User: An asparagine sits amid the hydrophobic and charged side chains of a helical site on the target, a tetratricopeptide repeat protein from Flammeovirgaceae.

Target: MSGNNSTDKLAEEFKKVKANIRKLKETGFFKEGIAIINEISKVSFDFDIHVAKNTPEEDLMVLLEDHRQLNYFQLNILAELLMLEGEIYYEMKNYEDSKICHEVALRIFMHIDERDENPYSIDIMDRMTKNMEMLQRIKTEMNK

Starting nanobody: EVQLVESGGGLVQAGGSLRLSCVASGITIRYFTFAWYRQPPGNERDWVATIGFISTEYADSVKGRFTVSRDNAKNTLYLQMNSLEPEDTATYYCWDFLGEIWGQGTLVTVSS

In silico complex, binder last:
Amino acid sequence: MSGNNSTDKLAEEFKKVKANIRKLKETGFFKEGIAIINEISKVSFDFDIHVAKNTPEEDLMVLLEDHRQLNYFQLNILAELLMLEGEIYYEMKNYEDSKICHEVALRIFMHIDERDENPYSIDIMDRMTKNMEMLQRIKTEMNK
Amino acid sequence: EVQLVESGGGLVQAGGSLRLSCVASGITIRYFTFAWYRQPPGNERDWVATIGFISTEYADSVKGRFTVSRDNAKNTLYLQMNSLEPEDTATYYCWDFLGEIWGQGTLVTVSS
């Protein structure tokens, strides 16, 4: 894992990247958005985001924190990438993949919130609420 | 603040080639979408080409003649223009999709 200087640089660039992915989603460029999300996970964490999505809930934080040694800043970024990916899948009407993304993101945010160790001004409660709202929307769509 | 600076315009004979550059600052271009537009004298700005992370698209009038590319190390976008015709005469602009920021433009004049 890189030091605090690399973390600060990643945080600043990530803000612009999030805005870009949201605009791609809003304008219908779904594949572009998903490709960016996957690349950032690989380049920034040396990590395939699909591994997290396919890891059982009880094993997820062991994988991410113990084996991959992601710190809370990196966990937050990964969870936010999953939220964005889930939003894209929702717009694509791919509710199964959307559900998985939001469930994994929520689990990670809950872990961060439980540890009360957030070195940045991140509103974890807001992100948890947004994921729960999306999961409710997905549940509604899947029961139609 | 994102800034885009175009260069490489000039006078070129019909049938010739020219490569335009767009140097970006305030953004690392790798993950972002950009476009080239052109404004012929006395006319509106027309879309020419778009370059995203994994895709490119071209206006029908330039397909097969123009190619967009990027050099992430130089934070620079390129428009390679081949088989130029007098109707390609225009001021060419680089455009940032996210911030909707225009460059200042570079003039291309294609003579017979």

How do the two meet?

Reply: The structures and binding effects described here, however plausible, are computed rather than measured. Numbering is sequential along each chain, not by an antibody scheme.

That asparagine, target Asn20, touches binder Tyr31 and Phe32 in CDR1 and Leu98 in CDR3. In CDR2, Phe53, Ile54 and Ser55 gather around target Glu32. Binder Arg30 and Glu100 form salt bridges with target Glu39 and Lys23, respectively. Each mutant is compared with the template, the best design so far.

User: What does F32R do in CDR1?

Reply: Predicted affinity decreases. Binder Phe32 lies against target Lys16, Val17 and Asn20, whereas arginine only grazes Asn20. Losing the ring's packing probably hurts, and a positive charge may be unwelcome beside Lys16.

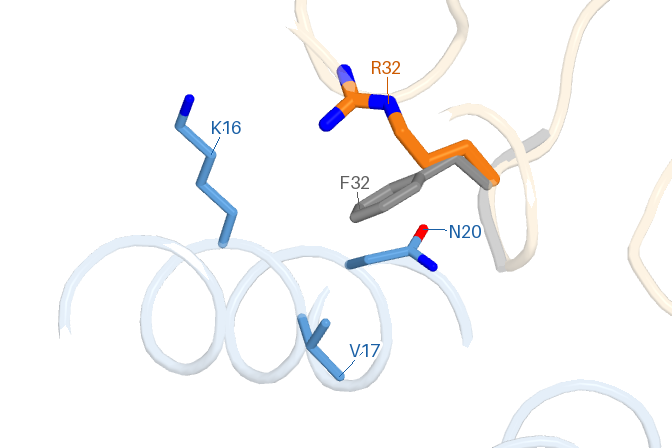
F32R with target Lys16, Val17 and Asn20; close-ups show the old side chain in gray, the new in orange and target residues in blue. Dashes in these pictures mark polar contacts in a single prediction; the text goes by what most predictions agree on, which may be fewer bonds.

User: And Y31N, next door?

Reply: Predicted affinity is far lower. Binder Tyr31 rests on target Ile36, Glu39 and Ile40 and makes a backbone hydrogen bond to Asn20. The mutant cannot be placed reliably, but a small polar amide seems a poor cover for those isoleucines.

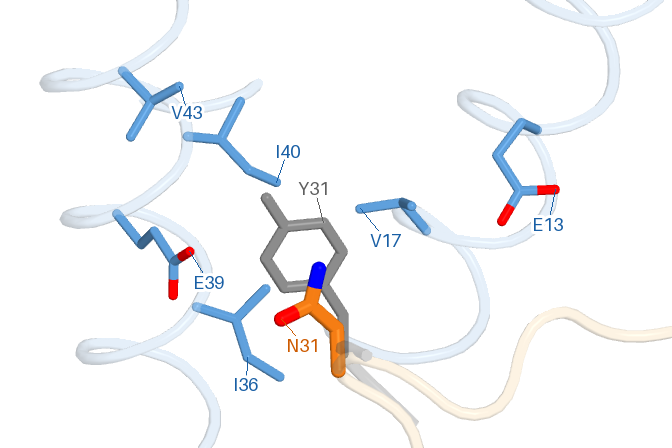
Y31N with target Ile36, Glu39 and Ile40.

User: What about T28S/L98P, spanning CDR1 and CDR3?

Reply: The pair decreases predicted affinity sharply. Binder Thr28 only brushes target Glu13, while Leu98 sits against Ala19 and Asn20; the mutant's contacts are uncertain. Proline could distort CDR3, though the two changes cannot be separated here.

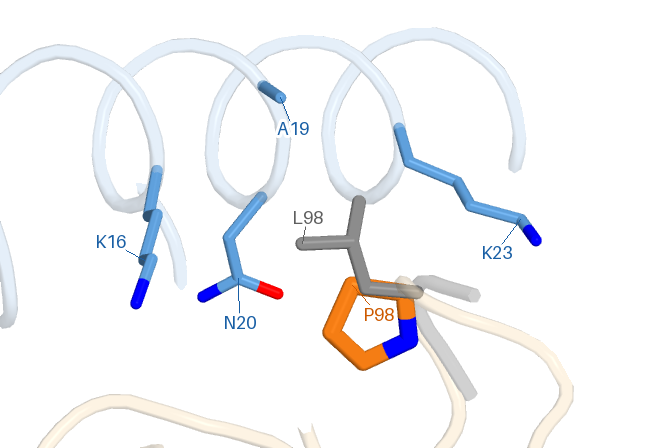
L98P with target Ala19, Asn20 and Lys23.

User: How does T28K/F53L fare?

Reply: Predicted affinity increases, and this mutant becomes the template. Binder Lys28 now leans on target Glu13, whose charge it complements. In CDR2, Leu53 keeps phenylalanine's contacts with target Glu32, Ala35, Ile36 and Glu39. Binder Tyr31 also reaches target Val17, and Leu98 gains a backbone hydrogen bond to target Lys23. The whole interface may settle more snugly, but neither change alone can take the credit.

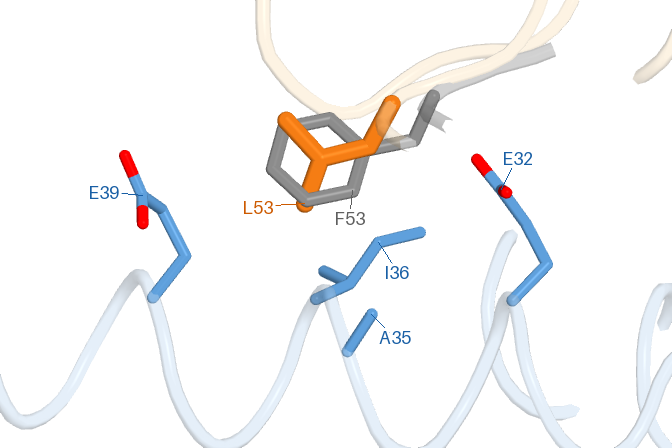
F53L with target Glu32, Ala35, Ile36 and Glu39.

User: What happens with Y31P?

Reply: There is a large decrease in predicted affinity. Proline touches only target Ile36, giving up Val17, Glu39, Ile40 and the backbone hydrogen bond to Asn20. It probably lacks tyrosine's reach and constrains the loop as well.

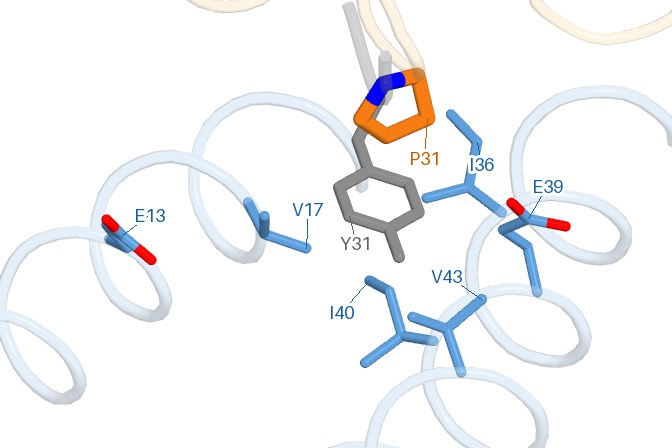
Y31P with target Val17, Ile36, Glu39 and Ile40.

User: And K28S/L53F?

Reply: Predicted affinity is lower. Serine scarcely reaches target Glu13, and although binder Phe53 has the same partners as leucine, Tyr31 loses target Val17. This supports keeping Lys28 and Leu53 together, without showing which matters more.

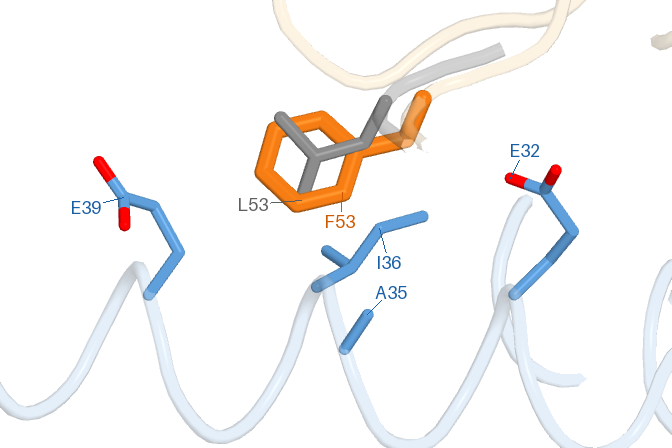
L53F with target Glu32, Ala35, Ile36 and Glu39.

User: What does L98W do in CDR3?

Reply: It makes predicted affinity much lower. Leucine fits against target Ala19 and Asn20, with a backbone hydrogen bond to Lys23. No dependable arrangement emerges for tryptophan, which may be too bulky for that spot.

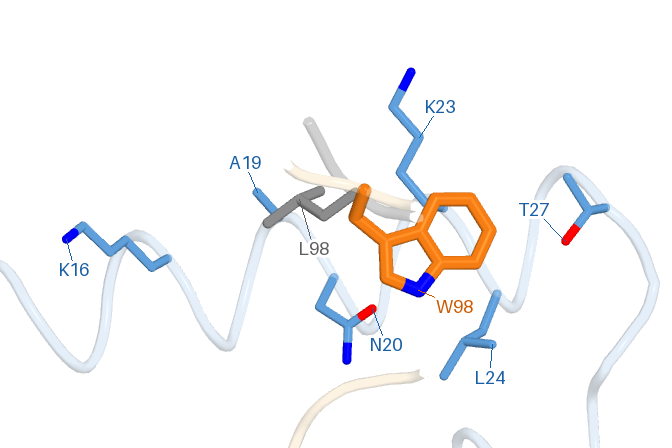
L98W with target Ala19, Asn20 and Lys23.

User: How about T33L in CDR1?

Reply: Predicted affinity decreases. Threonine lightly touches target Asn20, Leu24 and Glu32, while leucine presses against Leu24 and Phe29. Binder Arg30 and Leu98 also add packing, against target Glu39 and Lys23 respectively. These gains do not explain the result.

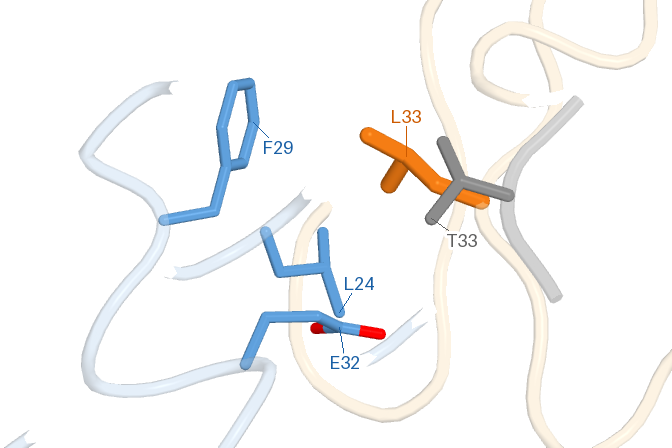
T33L with target Leu24, Phe29 and Glu32.

User: And I54R in CDR2?

Reply: Predicted affinity decreases greatly. Isoleucine lies across target Lys31, Glu32 and Ala35, with a backbone hydrogen bond to Glu32. The mutant's placement is unresolved; arginine may sacrifice compact nonpolar packing and bring a like charge near Lys31.

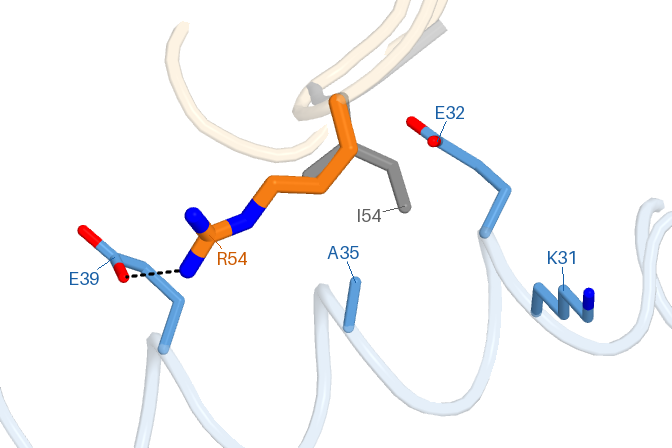
I54R with target Lys31, Glu32 and Ala35.

User: What comes of G52A in the same loop?

Reply: Predicted affinity is lower. Glycine hardly meets target Glu32, whereas alanine rests against it, and binder Leu98 loses its backbone hydrogen bond to target Lys23. Even a methyl group here might shift how the nanobody sits.

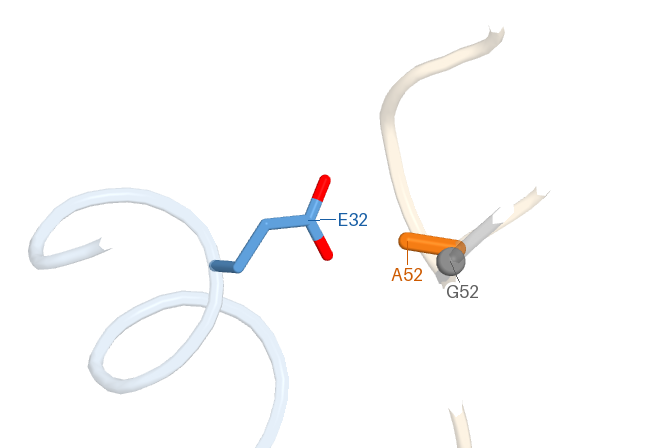
G52A with target Glu32.

User: What about L98D?

Reply: This mutant has far lower predicted affinity. Aspartate still touches target Asn20 and hydrogen-bonds to its backbone, but loses the Ala19 contact and the bond to Lys23. Binder Phe97 gains packing against target Thr27. The new contacts probably cannot repay the cost of partly burying a charge in leucine's place.

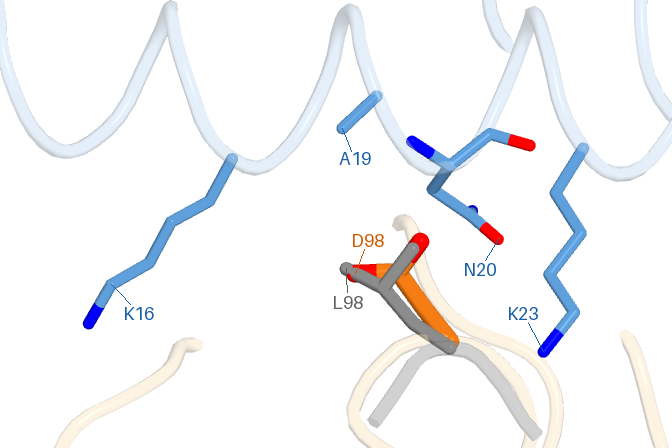
L98D with target Ala19, Asn20 and Lys23.

User: How does F32G/L98V fare?

Reply: Predicted affinity decreases steeply. Both original side chains lie against target Asn20 and its neighbours, and the mutant has no trustworthy docked position. Shrinking both plausibly leaves that helix poorly covered, though each change's share is unknown.

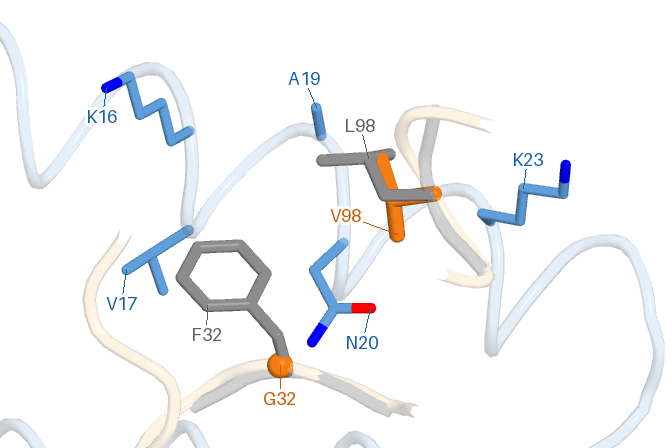
F32G/L98V with target Lys16, Val17, Ala19 and Asn20.

User: What does G99D do in CDR3?

Reply: Predicted affinity is higher, so Asp99 joins Lys28 and Leu53 in the template. Glycine has no lasting target contact, while aspartate forms a salt bridge with target Lys16. Binder Gly26 loses its backbone hydrogen bond to that lysine, but the charge pairing appears to outweigh this.

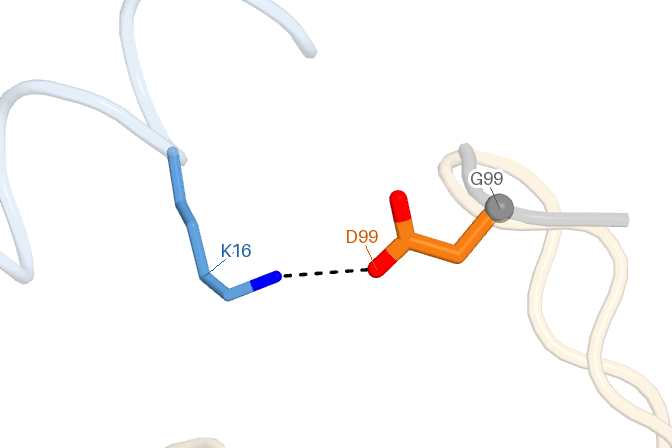
G99D with target Lys16.

User: And R30E/L53F?

Reply: Together they decrease predicted affinity. Binder Arg30's salt bridge to target Glu39 gives way to neighbouring negative charges, while Phe53 keeps leucine's contacts. Packing shifts elsewhere: binder Ile27, Phe97 and Leu98 gain some, but Tyr31 loses target Val17 and Leu98 loses target Lys16. Repulsion is a likely contributor, although R30E is not seen alone.

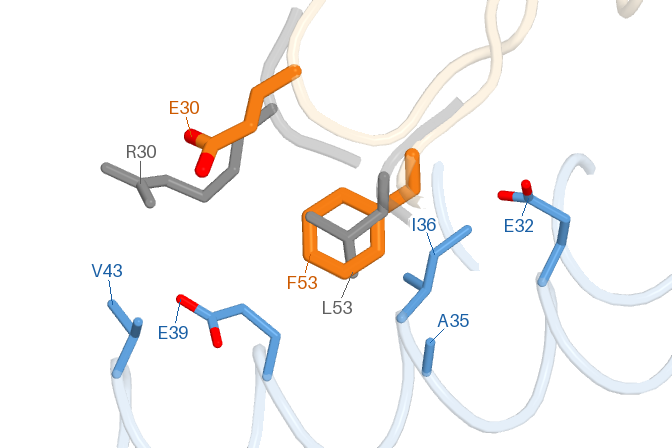
R30E/L53F with target Ala35, Ile36 and Glu39.

User: What happens with Y31F/I54W?

Reply: Predicted affinity is much lower. Binder Phe31 keeps most of tyrosine's contacts, trading target Val17 for Val43. Trp54 retains isoleucine's partners, but neighbouring Ser55 loses a hydrogen bond to target Glu32. The missing hydroxyl or the added bulk could matter; such modest shifts do not readily explain so large an effect.

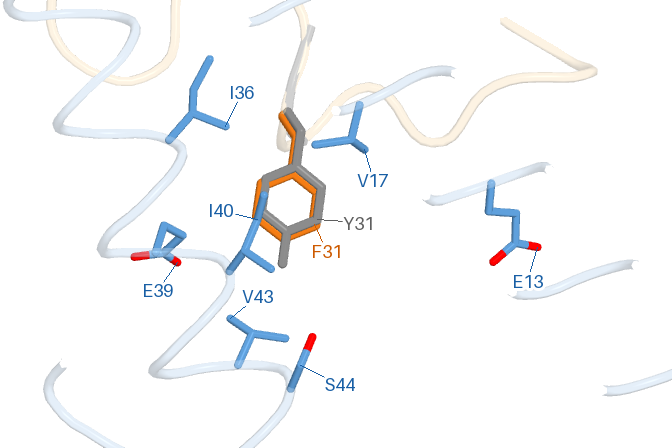
Y31F with target Val17, Ile36, Ile40 and Val43.

User: How about D99E?

Reply: Predicted affinity is essentially unchanged, and the template keeps Asp99. Glutamate only skims target Lys16, losing the salt bridge, while binder Gly26 regains its backbone hydrogen bond there. The exchange may balance out, or a nearby negative charge may be enough.

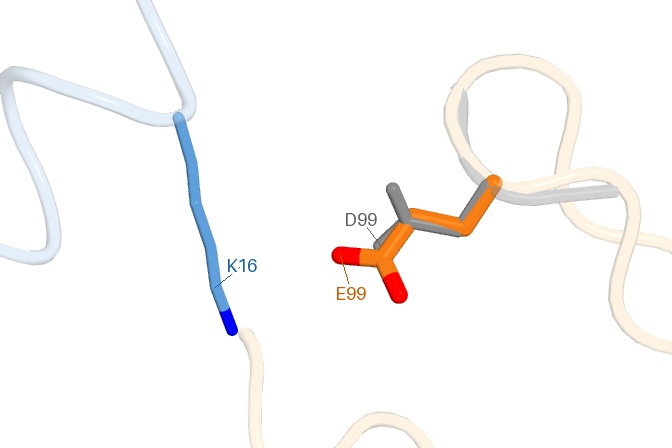
D99E with target Lys16.

User: Which design is best overall?

Reply: The one carrying T28K/F53L/G99D, with far higher predicted affinity than the starting nanobody and a confidently modelled interface.

Its sequence: EVQLVESGGGLVQAGGSLRLSCVASGIKIRYFTFAWYRQPPGNERDWVATIGLISTEYADSVKGRFTVSRDNAKNTLYLQMNSLEPEDTATYYCWDFLDEIWGQGTLVTVSS

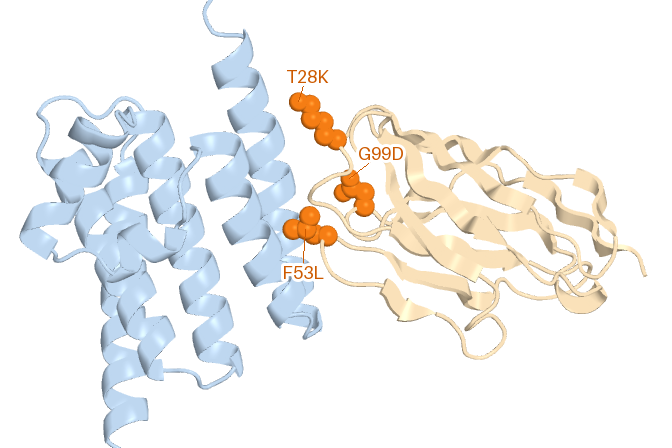
The whole final complex, with the target pale blue, the binder pale orange and the side chains changed by T28K/F53L/G99D as orange spheres.

User: What does this target want from a binder?

Reply: The predictions favor closely fitted hydrophobic side chains, bordered by complementary charges. In CDR1, that means aromatic Tyr31 over target Val17, Ile36 and Ile40, and Phe32 against Lys16, Val17 and Asn20. In CDR2, aliphatic Leu53 and Ile54 cover the area around target Ala35, with Ser55 hydrogen-bonding to target Glu32. In CDR3, Phe97 meets target Lys23 and Leu24, while Leu98 fits against target Ala19 and Asn20.

The favored charges put binder Arg30 by target Glu39, Glu100 by target Lys23, and either acidic residue at position 99 near target Lys16. Binder Lys28 is supported only in company with Leu53.

The predictions argue against removing the rings at binder positions 31 and 32, putting charge in place of Phe32, Ile54 or Leu98, and enlarging Thr33, Gly52 or Leu98. Extra contact alone does not ensure higher predicted affinity.